# Antibody variants against RaiA

The target was the ribosome-associated translation inhibitor RaiA from the Parcubacteria group.

Target sequence (residues cited without a prefix): MKILLKATNFSLTPAISDYIEEKIGGLAKFIPDHDSPAVEARVEVGRTTQHHQKGDVFRAEVNLKIPGQLLRAERETGDLYASIDAVHDEMKRQIISFKEKRISKKVRAARRAEI

Starting Fv (heavy chain H: and light chain L:, each numbered sequentially): VH: EVQLVESGGGLVKPGGSLKLSCAASGFTFSSYRMSWVRQTPEKRLEWVAMISKLGLIIYYPDSVKGRFTISRDNAKNTLYLQMSSLRSEDTAMYYCARHNEYGFFDYWGQGTLVTVSS VL: DIQMTQSPASQSASLGESVTITCLASQTIGNNLAWYQQKPGKSPQLLIYAANNLADGVPSRFSGSGSGTKFSFKISSLQAEDFVSYYCQQDTEETFTFGGGTKLEIK

Predicted structure:
């Protein structure tokens, strides 16, 4: 897996970059063939609009390219680390759901070939 | 004691390839981001590659993007730079450098000289 | 790309004097600036990080200041070993750009 990291309206720190690598990189264990050059996570983090009266809103977005699919998750909270956690959890859920659909399709194809 | 020892430099013709190595000791290598930084004959310092702790996040400047590949082997405590399509402007002393927790280069190796000449 | 304009390129001074070296960033970099010293035939050594923090073991005669786009590096009471080269460097996490360097020469 390769991670492409971008920040907007926000300066990355080593601590934030390391957290993203650990958290989003940890999704690799759920991805078939995660070492393939076709597996890429585009991660964007940033502070959103200034017109919020409750202070800053921090956005995290992940676009995960895997064989046969592009998965996307986006979350906004008052804390950037919480936004990264929420995107991780949603992306994990989508990866698992995608794998379950692929397995079911393979089982149906195998049953048809038995004839 | 933190030590970084570069090797693999030499004389190469334009269009050629070299692979540099940096042996790390005296610290937990896998806990640090690493970079290659070069110094030209004109004494300019130029950063050429950065790799994250786990190797999943990599940055290059446009001047070397597509020609240089940084990698690391955390089991061997070794940083690498694969250079290809070398040009005369790539002639420099190449340093292995460690990032501190604030992202700045707190330890540098002694350097290995790369000369690209006909 | 963030460009770092370091000045002067060279400076002459006498022992015991003070000198100031300046770096200008092409866009705001907050406090993400370091200063390095390089002795002839040696690799660079970190002196100051995050604009104004002395690295471990660096004498207090070295200091840094500034934020945003303009940064200064000062050496008070110059000693013989200080007549070497100095570089600034910015860190935006994605790029790491150095100034052109300043060679400090004894009068």
């Amino acid at each position: 897996m390769k991670i492409l990291l971008k920040a907007t309206n926000f300066s990355l720190t080593p601590a934030i970059s390391d957290y993203i690598e650990e958290k989003i990189g940890g999704l690799a264990k759920f991805i078939p063939d995660h070492d393939s050059p076709a597996v890429e996570a585009r991660v964007e983090v940033g502070r959103t609009t200034q017109h919020h009266q409750k202070g800053d809103v921090f956005r995290a977005e992940v676009n995960l390219k895997i064989p046969g699919q592009l998965l996307r998750a986006e979350r906004e909270t008052g804390d950037l680390y919480a936004s990264i956690d929420a995107v991780h959890d949603e992306m994990k859920r989508q990866i698992i759901s995608f794998k379950e659909k692929r397995i079911s399709k393979k089982v149906r194809a195998a049953r048809r070939a038995e004839i | 004691e933190v030590q970084l020892v570069e090797s693999g430099g030499g004389l190469v013709k334009p269009g050629g390839s070299l692979k540099l190595s940096c042996a790390a000791s005296g610290f937990t290598f896998s806990s640090y981001r690493m970079s290659w930084v070069r110094q030209t004959p004109e004494k300019r310092l130029e950063w050429v590659a950065m790799i994250s702790k786990l190797g999943l996040i990599i940055y290059y400047p446009d001047s070397v993007k597509g020609r240089f590949t940084i990698s690391r082997d955390n089991a061997k405590n070794t940083l690498y730079l694969q250079m290809s399509s070398l040009r005369s402007e790539d002639t420099a002393m190449y340093y292995c450098a460690r990032h501190n927790e604030y992202g700045f280069f707190d330890y540098w190796g002694q350097g290995t000289l790369v000369t690209v000449s006909s | 790309d963030i460009q770092m304009t370091q000045s002067p390129a060279s400076q002459s001074a006498s022992l015991g004097e003070s000198v100031t070296i300046t770096c200008l960033a092409s866009q705001t970099i907050g406090n993400n600036l370091a200063w390095y010293q390089q002795k002839p035939g040696k690799s660079p050594q970190l002196l100051i990080y995050a604009a104004n923090n002395l690295a471990d073991g660096v004498p207090s005669r070295f200091s840094g200041s500034g934020s945003g786009t303009k940064f200064s590096f000062k050496i008070s009471s110059l000693q013989a070993e200080d007549f070497v080269s100095y570089y600034c460097q910015q860190d935006t996490e994605e790029t790491f750009t150095f100034g052109g360097g300043t060679k400090l020469e004894i009068k």

All structures and binding effects were computed, not measured.

## H:L54W

In CDR-H2, H:Leu54 packed against the target's helical Glu21 and hydrogen-bonded to it through the backbone. Tryptophan here was predicted to be severely damaging. No reliable pose emerged, perhaps because the indole was too large for the site.

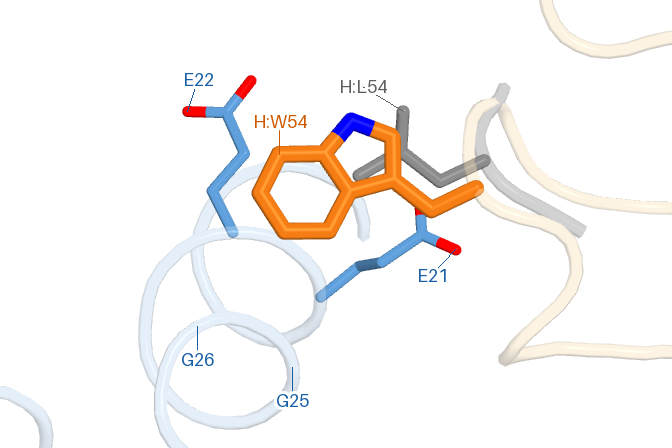
H:L54W near Glu21, Glu22 and Gly25, with the old side chain gray, the new one orange and target residues blue. In every panel, a dashed line is a polar contact in that particular model; the discussion ignores those that don't recur across predictions.

## H:R33M + H:S52Y

H:Arg33 in CDR-H1 rested on Pro14, while H:Ser52 in CDR-H2 hydrogen-bonded to Glu21. Predicted binding was sharply reduced, and the binder could not be placed with confidence. Tyrosine may have crowded the serine's niche, although either mutation could have contributed.

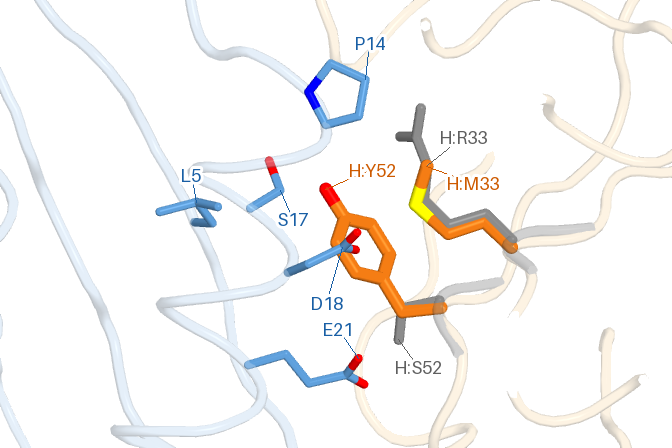
H:R33M + H:S52Y overlaid on the parent's pose, near Pro14, Asp18 and Glu21.

## H:Y32H + L:E93L

H:Tyr32 in CDR-H1 had no persistent target contact. L:Glu93 in CDR-L3 lay against Leu12 and hydrogen-bonded to Ser17. The pair gave a predicted gain and became the parent.

H:His32 also stayed clear of the target, L:Leu93 only grazed Leu12, and H:Tyr59 lost a hydrogen bond to the Leu5 backbone. These contacts did not explain the gain.

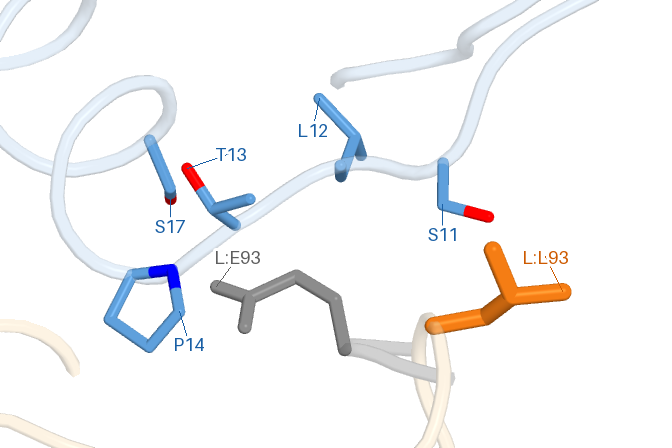
L:E93L beside Leu12, Pro14 and Ser17.

## L:I29V + L:L93I

L:Ile29 in CDR-L1 did not engage the target, and L:Leu93 just reached Leu12. The mutations were predicted to be tolerated, with no clear benefit, so the parent was kept. L:Val29 made no lasting contact, while L:Ile93 packed against Leu12 and Ser17. Extra contact did not guarantee a better design.

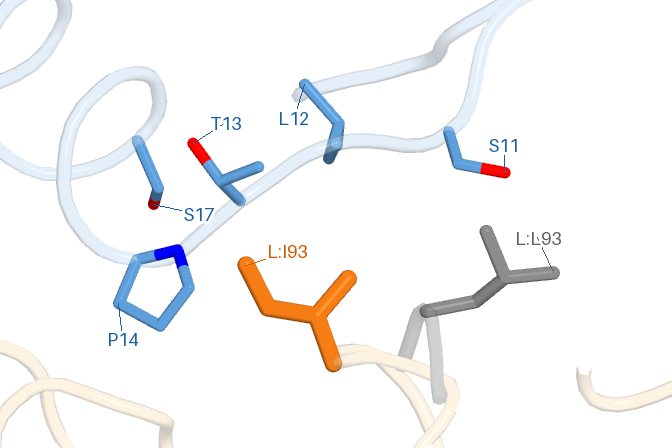
L:L93I beside Leu12, Pro14 and Ser17.

## H:R33Q + H:I57P

In this parent, H:Arg33 both covered Pro14 and formed a salt bridge with Asp18. H:Ile57 in CDR-H2 contacted Ile3 and Glu21. The variant was predicted to destabilize the complex greatly and had no dependable pose. Glutamine cannot form a salt bridge, and proline restricts the backbone, so both were plausible causes.

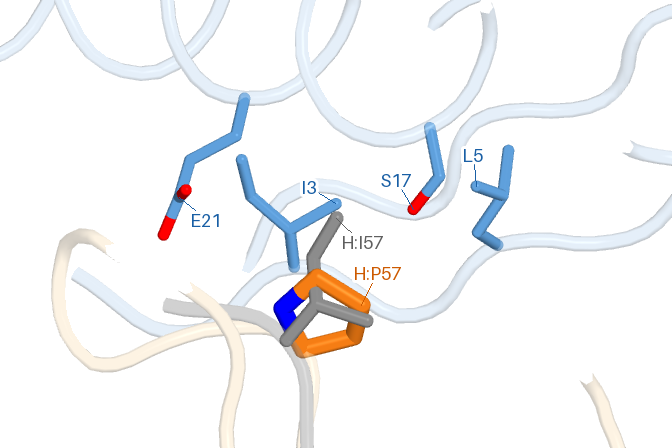
H:I57P overlaid on the parent's pose, near Ile3, Leu5 and Glu21.

## H:I57L + H:Y102W

H:Ile57 sat against Ile3 and Glu21, whereas H:Tyr102 in CDR-H3 only brushed Pro14. The result was a large predicted loss, with no credible binding mode. Both mutations preserved chemical class, suggesting that altered branching or added bulk was the problem.

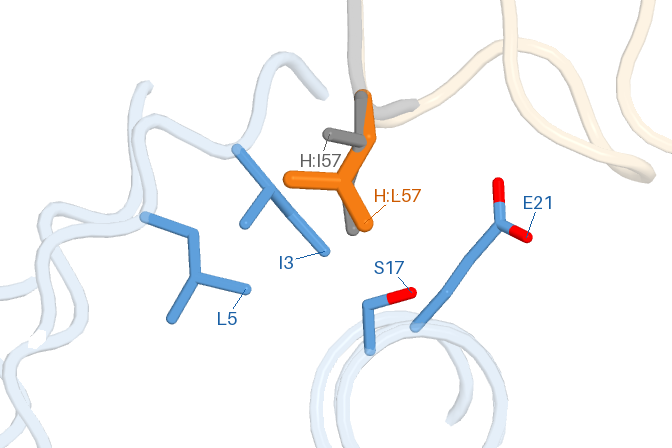
H:I57L near Ile3, Leu5 and Glu21.

## L:F96W

L:Phe96 in CDR-L3 had no stable contact with the target. Predicted binding was reduced. Tryptophan made no such contact either, although H:Tyr59 regained its bond to the Leu5 backbone and L:Leu93 reached Thr13. The larger ring may have disturbed packing within the antibody.

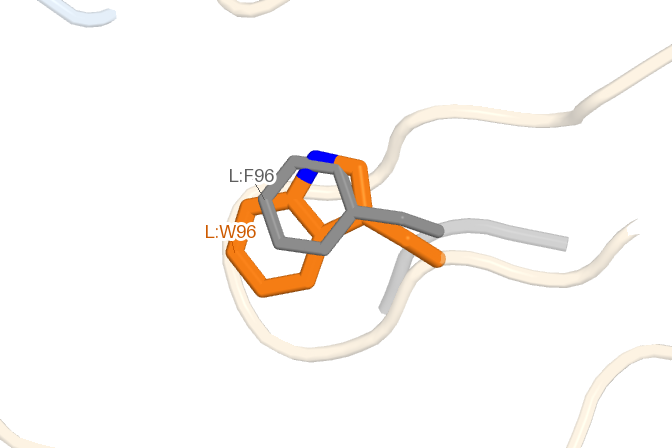
L:F96W, with no target residue close enough to be drawn.

## H:G55Y + H:L56A

The backbones of H:Gly55 and H:Leu56 in CDR-H2 both hydrogen-bonded to Glu21. H:Leu56 also packed against Glu21 and the strand residue Ile3, forming a backbone-to-backbone bond with the latter.

This pair was predicted to be highly damaging, and the pose became uncertain. Glycine permits turns that other residues disfavor, so tyrosine may have distorted the loop, while alanine offered less packing surface.

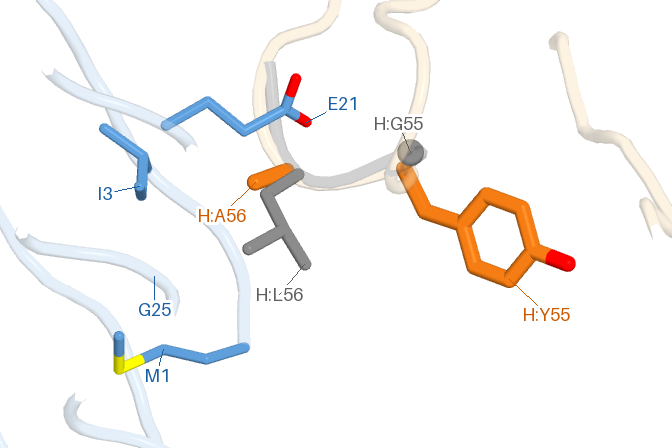
H:G55Y + H:L56A near Met1, Ile3, Glu21 and Gly25.

## H:G55I + H:L56M

The same two residues, which held Glu21 and Ile3, were changed to isoleucine and methionine. Predicted binding was again greatly reduced, without a trustworthy pose. Methionine roughly preserves leucine's size and hydrophobicity, making the β-branched replacement of glycine the likelier cause.

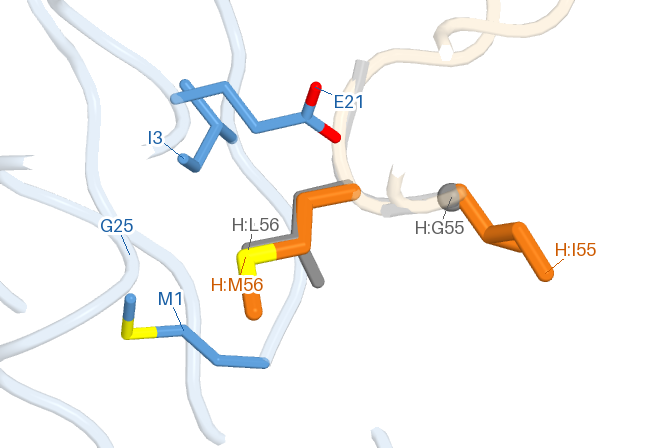
H:G55I + H:L56M near Met1, Ile3, Glu21 and Gly25.

## H:R33Q + H:L56V

H:Arg33 engaged Pro14 and Asp18, and H:Leu56 spanned Ile3 and Glu21. A heavy predicted loss followed, leaving no convincing pose. Removing the positive charge and shortening the leucine may have weakened two anchors at once.

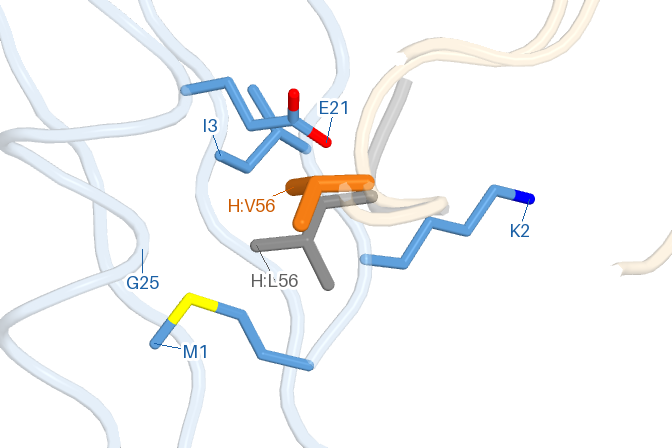
H:L56V overlaid on the parent's pose, near Met1, Ile3 and Glu21.

## H:Y102D

H:Tyr102 made only glancing contact with Pro14. Aspartate was predicted to be advantageous, and this variant became the parent. Its contact with Pro14 was equally marginal, leaving the reason unclear. A small polar residue may simply have suited this edge of the interface.

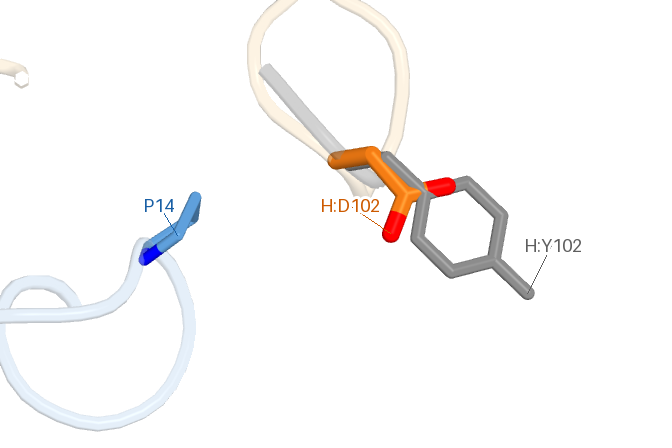
H:Y102D beside Pro14.

## H:L56A + H:Y59M

H:Leu56 packed and hydrogen-bonded with Ile3 and Glu21, while H:Tyr59 in CDR-H2 skimmed Leu5. The pair was predicted to destabilize the complex strongly.

Yet H:Ala56 kept the same partners, H:Met59 still skimmed Leu5, and H:Arg33 gained a hydrogen bond to the Pro14 backbone. Alanine probably buried less surface than leucine, though the loss of tyrosine could also have mattered.

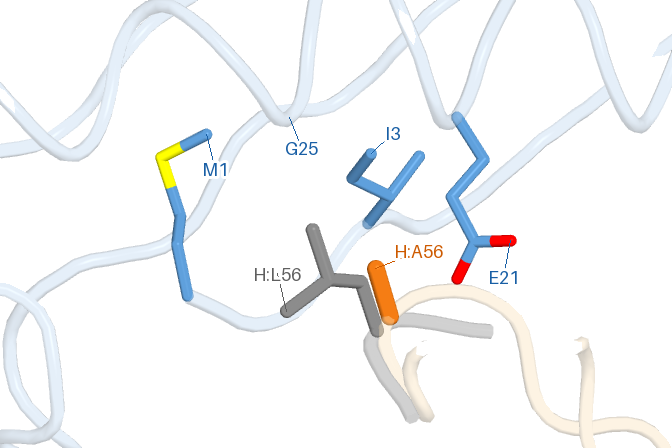
H:L56A near Met1, Ile3, Glu21 and Gly25.

## H:L54F + H:E101P

H:Leu54 packed against Glu21 and bonded to it through the backbone, and H:Glu101 in CDR-H3 lightly contacted Pro14. Predicted binding was essentially unchanged, and the parent stayed. Both new residues preserved these contacts, and H:Leu56 now reached Gly25. Position 54 apparently had room for a phenyl ring, unlike the larger indole.

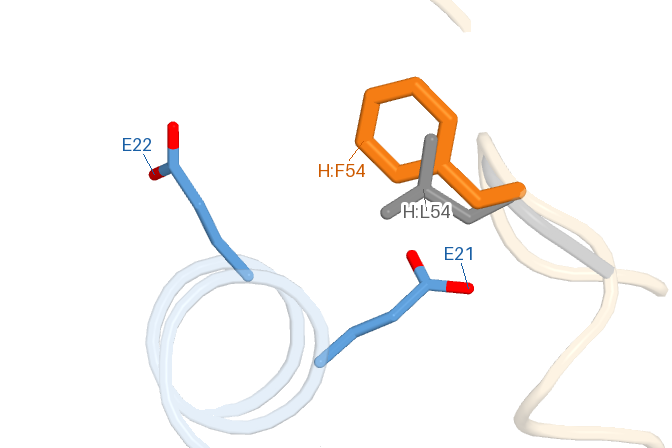
H:L54F beside Glu21 and Glu22.

## L:D91Y + L:L93I

In CDR-L3, L:Asp91 had no regular target contact, and L:Leu93 by now packed against Leu12 and Pro14. The pair was predicted to stabilize the complex and was carried forward.

L:Ile93 added Ser17 to its partners, while L:Tyr91 remained off the target. Because L:L93I had earlier been neutral alongside L:I29V, tyrosine may have helped indirectly, but neither mutation was tested alone.

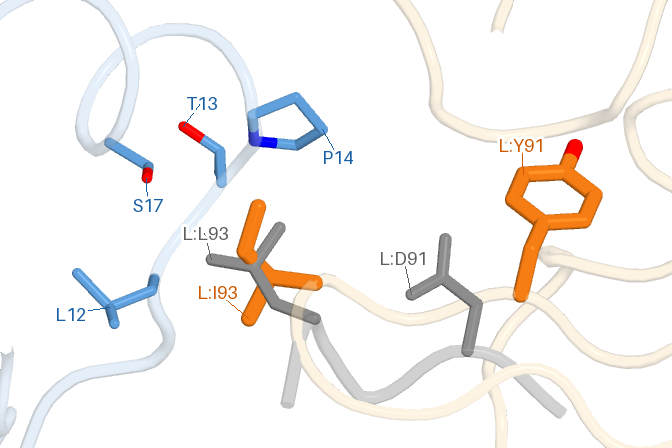
L:D91Y + L:L93I with Leu12, Thr13, Pro14 and Ser17.

## H:S52N

H:Ser52 hydrogen-bonded to Glu21. Asparagine was predicted to be very damaging.

It nevertheless bonded to Asp18 and Glu21 and packed against the latter. New hydrogen bonds also linked the H:Ile57 backbone to Glu21 and H:Tyr59 to the Leu5 backbone, while L:Ile93 lost Pro14. The larger side chain may have shifted the binder into a poorer fit despite the extra bonds.

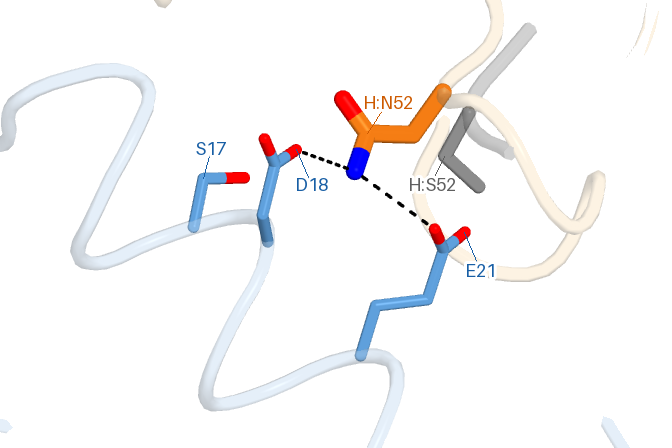
H:S52N near Ser17, Asp18 and Glu21.

## H:L56M + H:I57V

H:Leu56 packed against Met1, Ile3 and Glu21, with backbone bonds to the last two, and H:Ile57 leaned on Ile3. The pair was predicted to be tolerated but did not displace the parent. H:Met56 kept every contact and added Gly25, while H:Val57 touched Ile3 and Leu5. Similar hydrophobic residues evidently served here, strengthening the suspicion that H:G55I had caused the earlier loss.

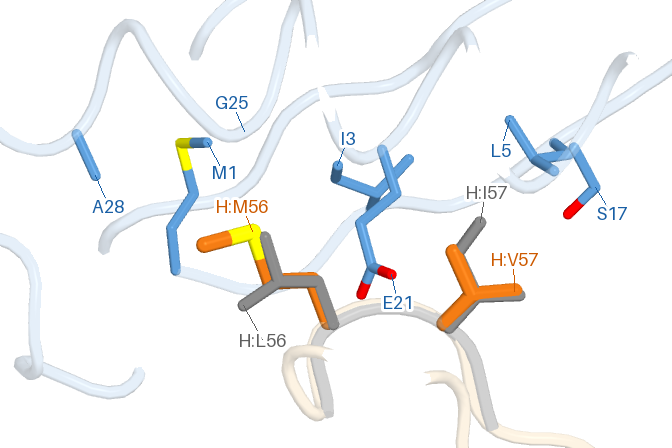
H:L56M + H:I57V near Met1, Ile3, Leu5, Glu21 and Gly25.

## H:R33M

H:Arg33 lay on Pro14 and paired with Asp18. Methionine alone produced a predicted loss.

It retained the Pro14 packing but not the salt bridge, the likeliest cost. Elsewhere, H:Ile57 and H:Tyr59 gained contacts with Leu5, and L:Ile93 traded Ser17 for Thr13. The pose survived, hinting that H:S52Y had contributed to the earlier, larger loss, albeit in a different parent.

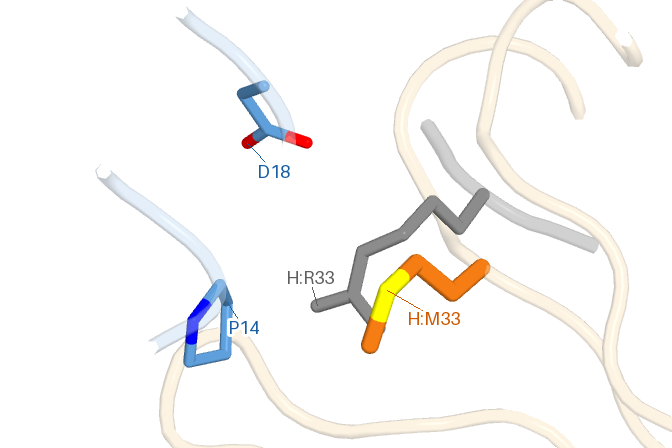
H:R33M near Pro14 and Asp18.

## The final design

The best design carried H:Y32H + H:Y102D + L:D91Y + L:E93I. Its predicted binding was greatly improved over the start, and its interface was modelled with confidence.

Final sequence: VH: EVQLVESGGGLVKPGGSLKLSCAASGFTFSSHRMSWVRQTPEKRLEWVAMISKLGLIIYYPDSVKGRFTISRDNAKNTLYLQMSSLRSEDTAMYYCARHNEDGFFDYWGQGTLVTVSS VL: DIQMTQSPASQSASLGESVTITCLASQTIGNNLAWYQQKPGKSPQLLIYAANNLADGVPSRFSGSGSGTKFSFKISSLQAEDFVSYYCQQYTIETFTFGGGTKLEIK

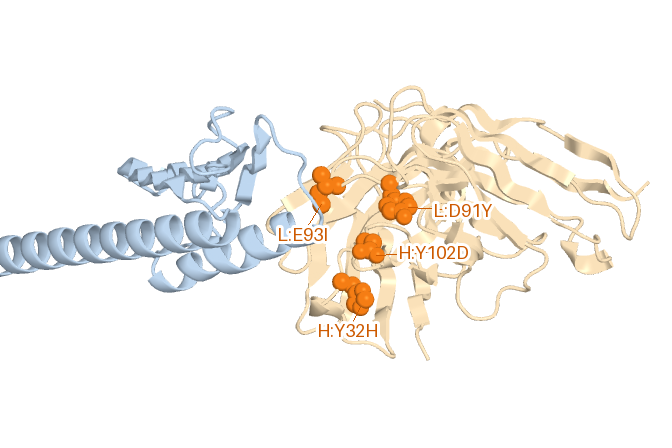
The whole final complex, with the target pale blue, the binder pale orange and side chains that differ from the start as orange spheres.

## What the target wants from a binder

The predictions favored an intact CDR-H2 wrapped around Glu21, with a small hydroxyl side chain at H:52 and backbone hydrogen bonds from H:53 through H:56. Leucine or phenylalanine suited H:54, and glycine appeared necessary at H:55. At the target's first strand, they favored leucine or methionine at H:56, whose backbone paired with Ile3, and isoleucine or valine at H:57.

Asp18 called for positive charge, supplied by H:Arg33 and H:Lys53. Isoleucine at L:93 covered Leu12, Pro14 and Ser17. The predicted gains all came from variants that left CDR-H2 and H:Arg33 alone, and only aspartate at H:102 could be credited individually.

The predictions argued against enlarging H:Ser52, removing the charge at H:33, or placing tryptophan at H:54 or L:96. On evidence from paired mutations only, they also disfavored replacing H:Gly55, shortening H:Leu56, and putting proline or leucine at H:57.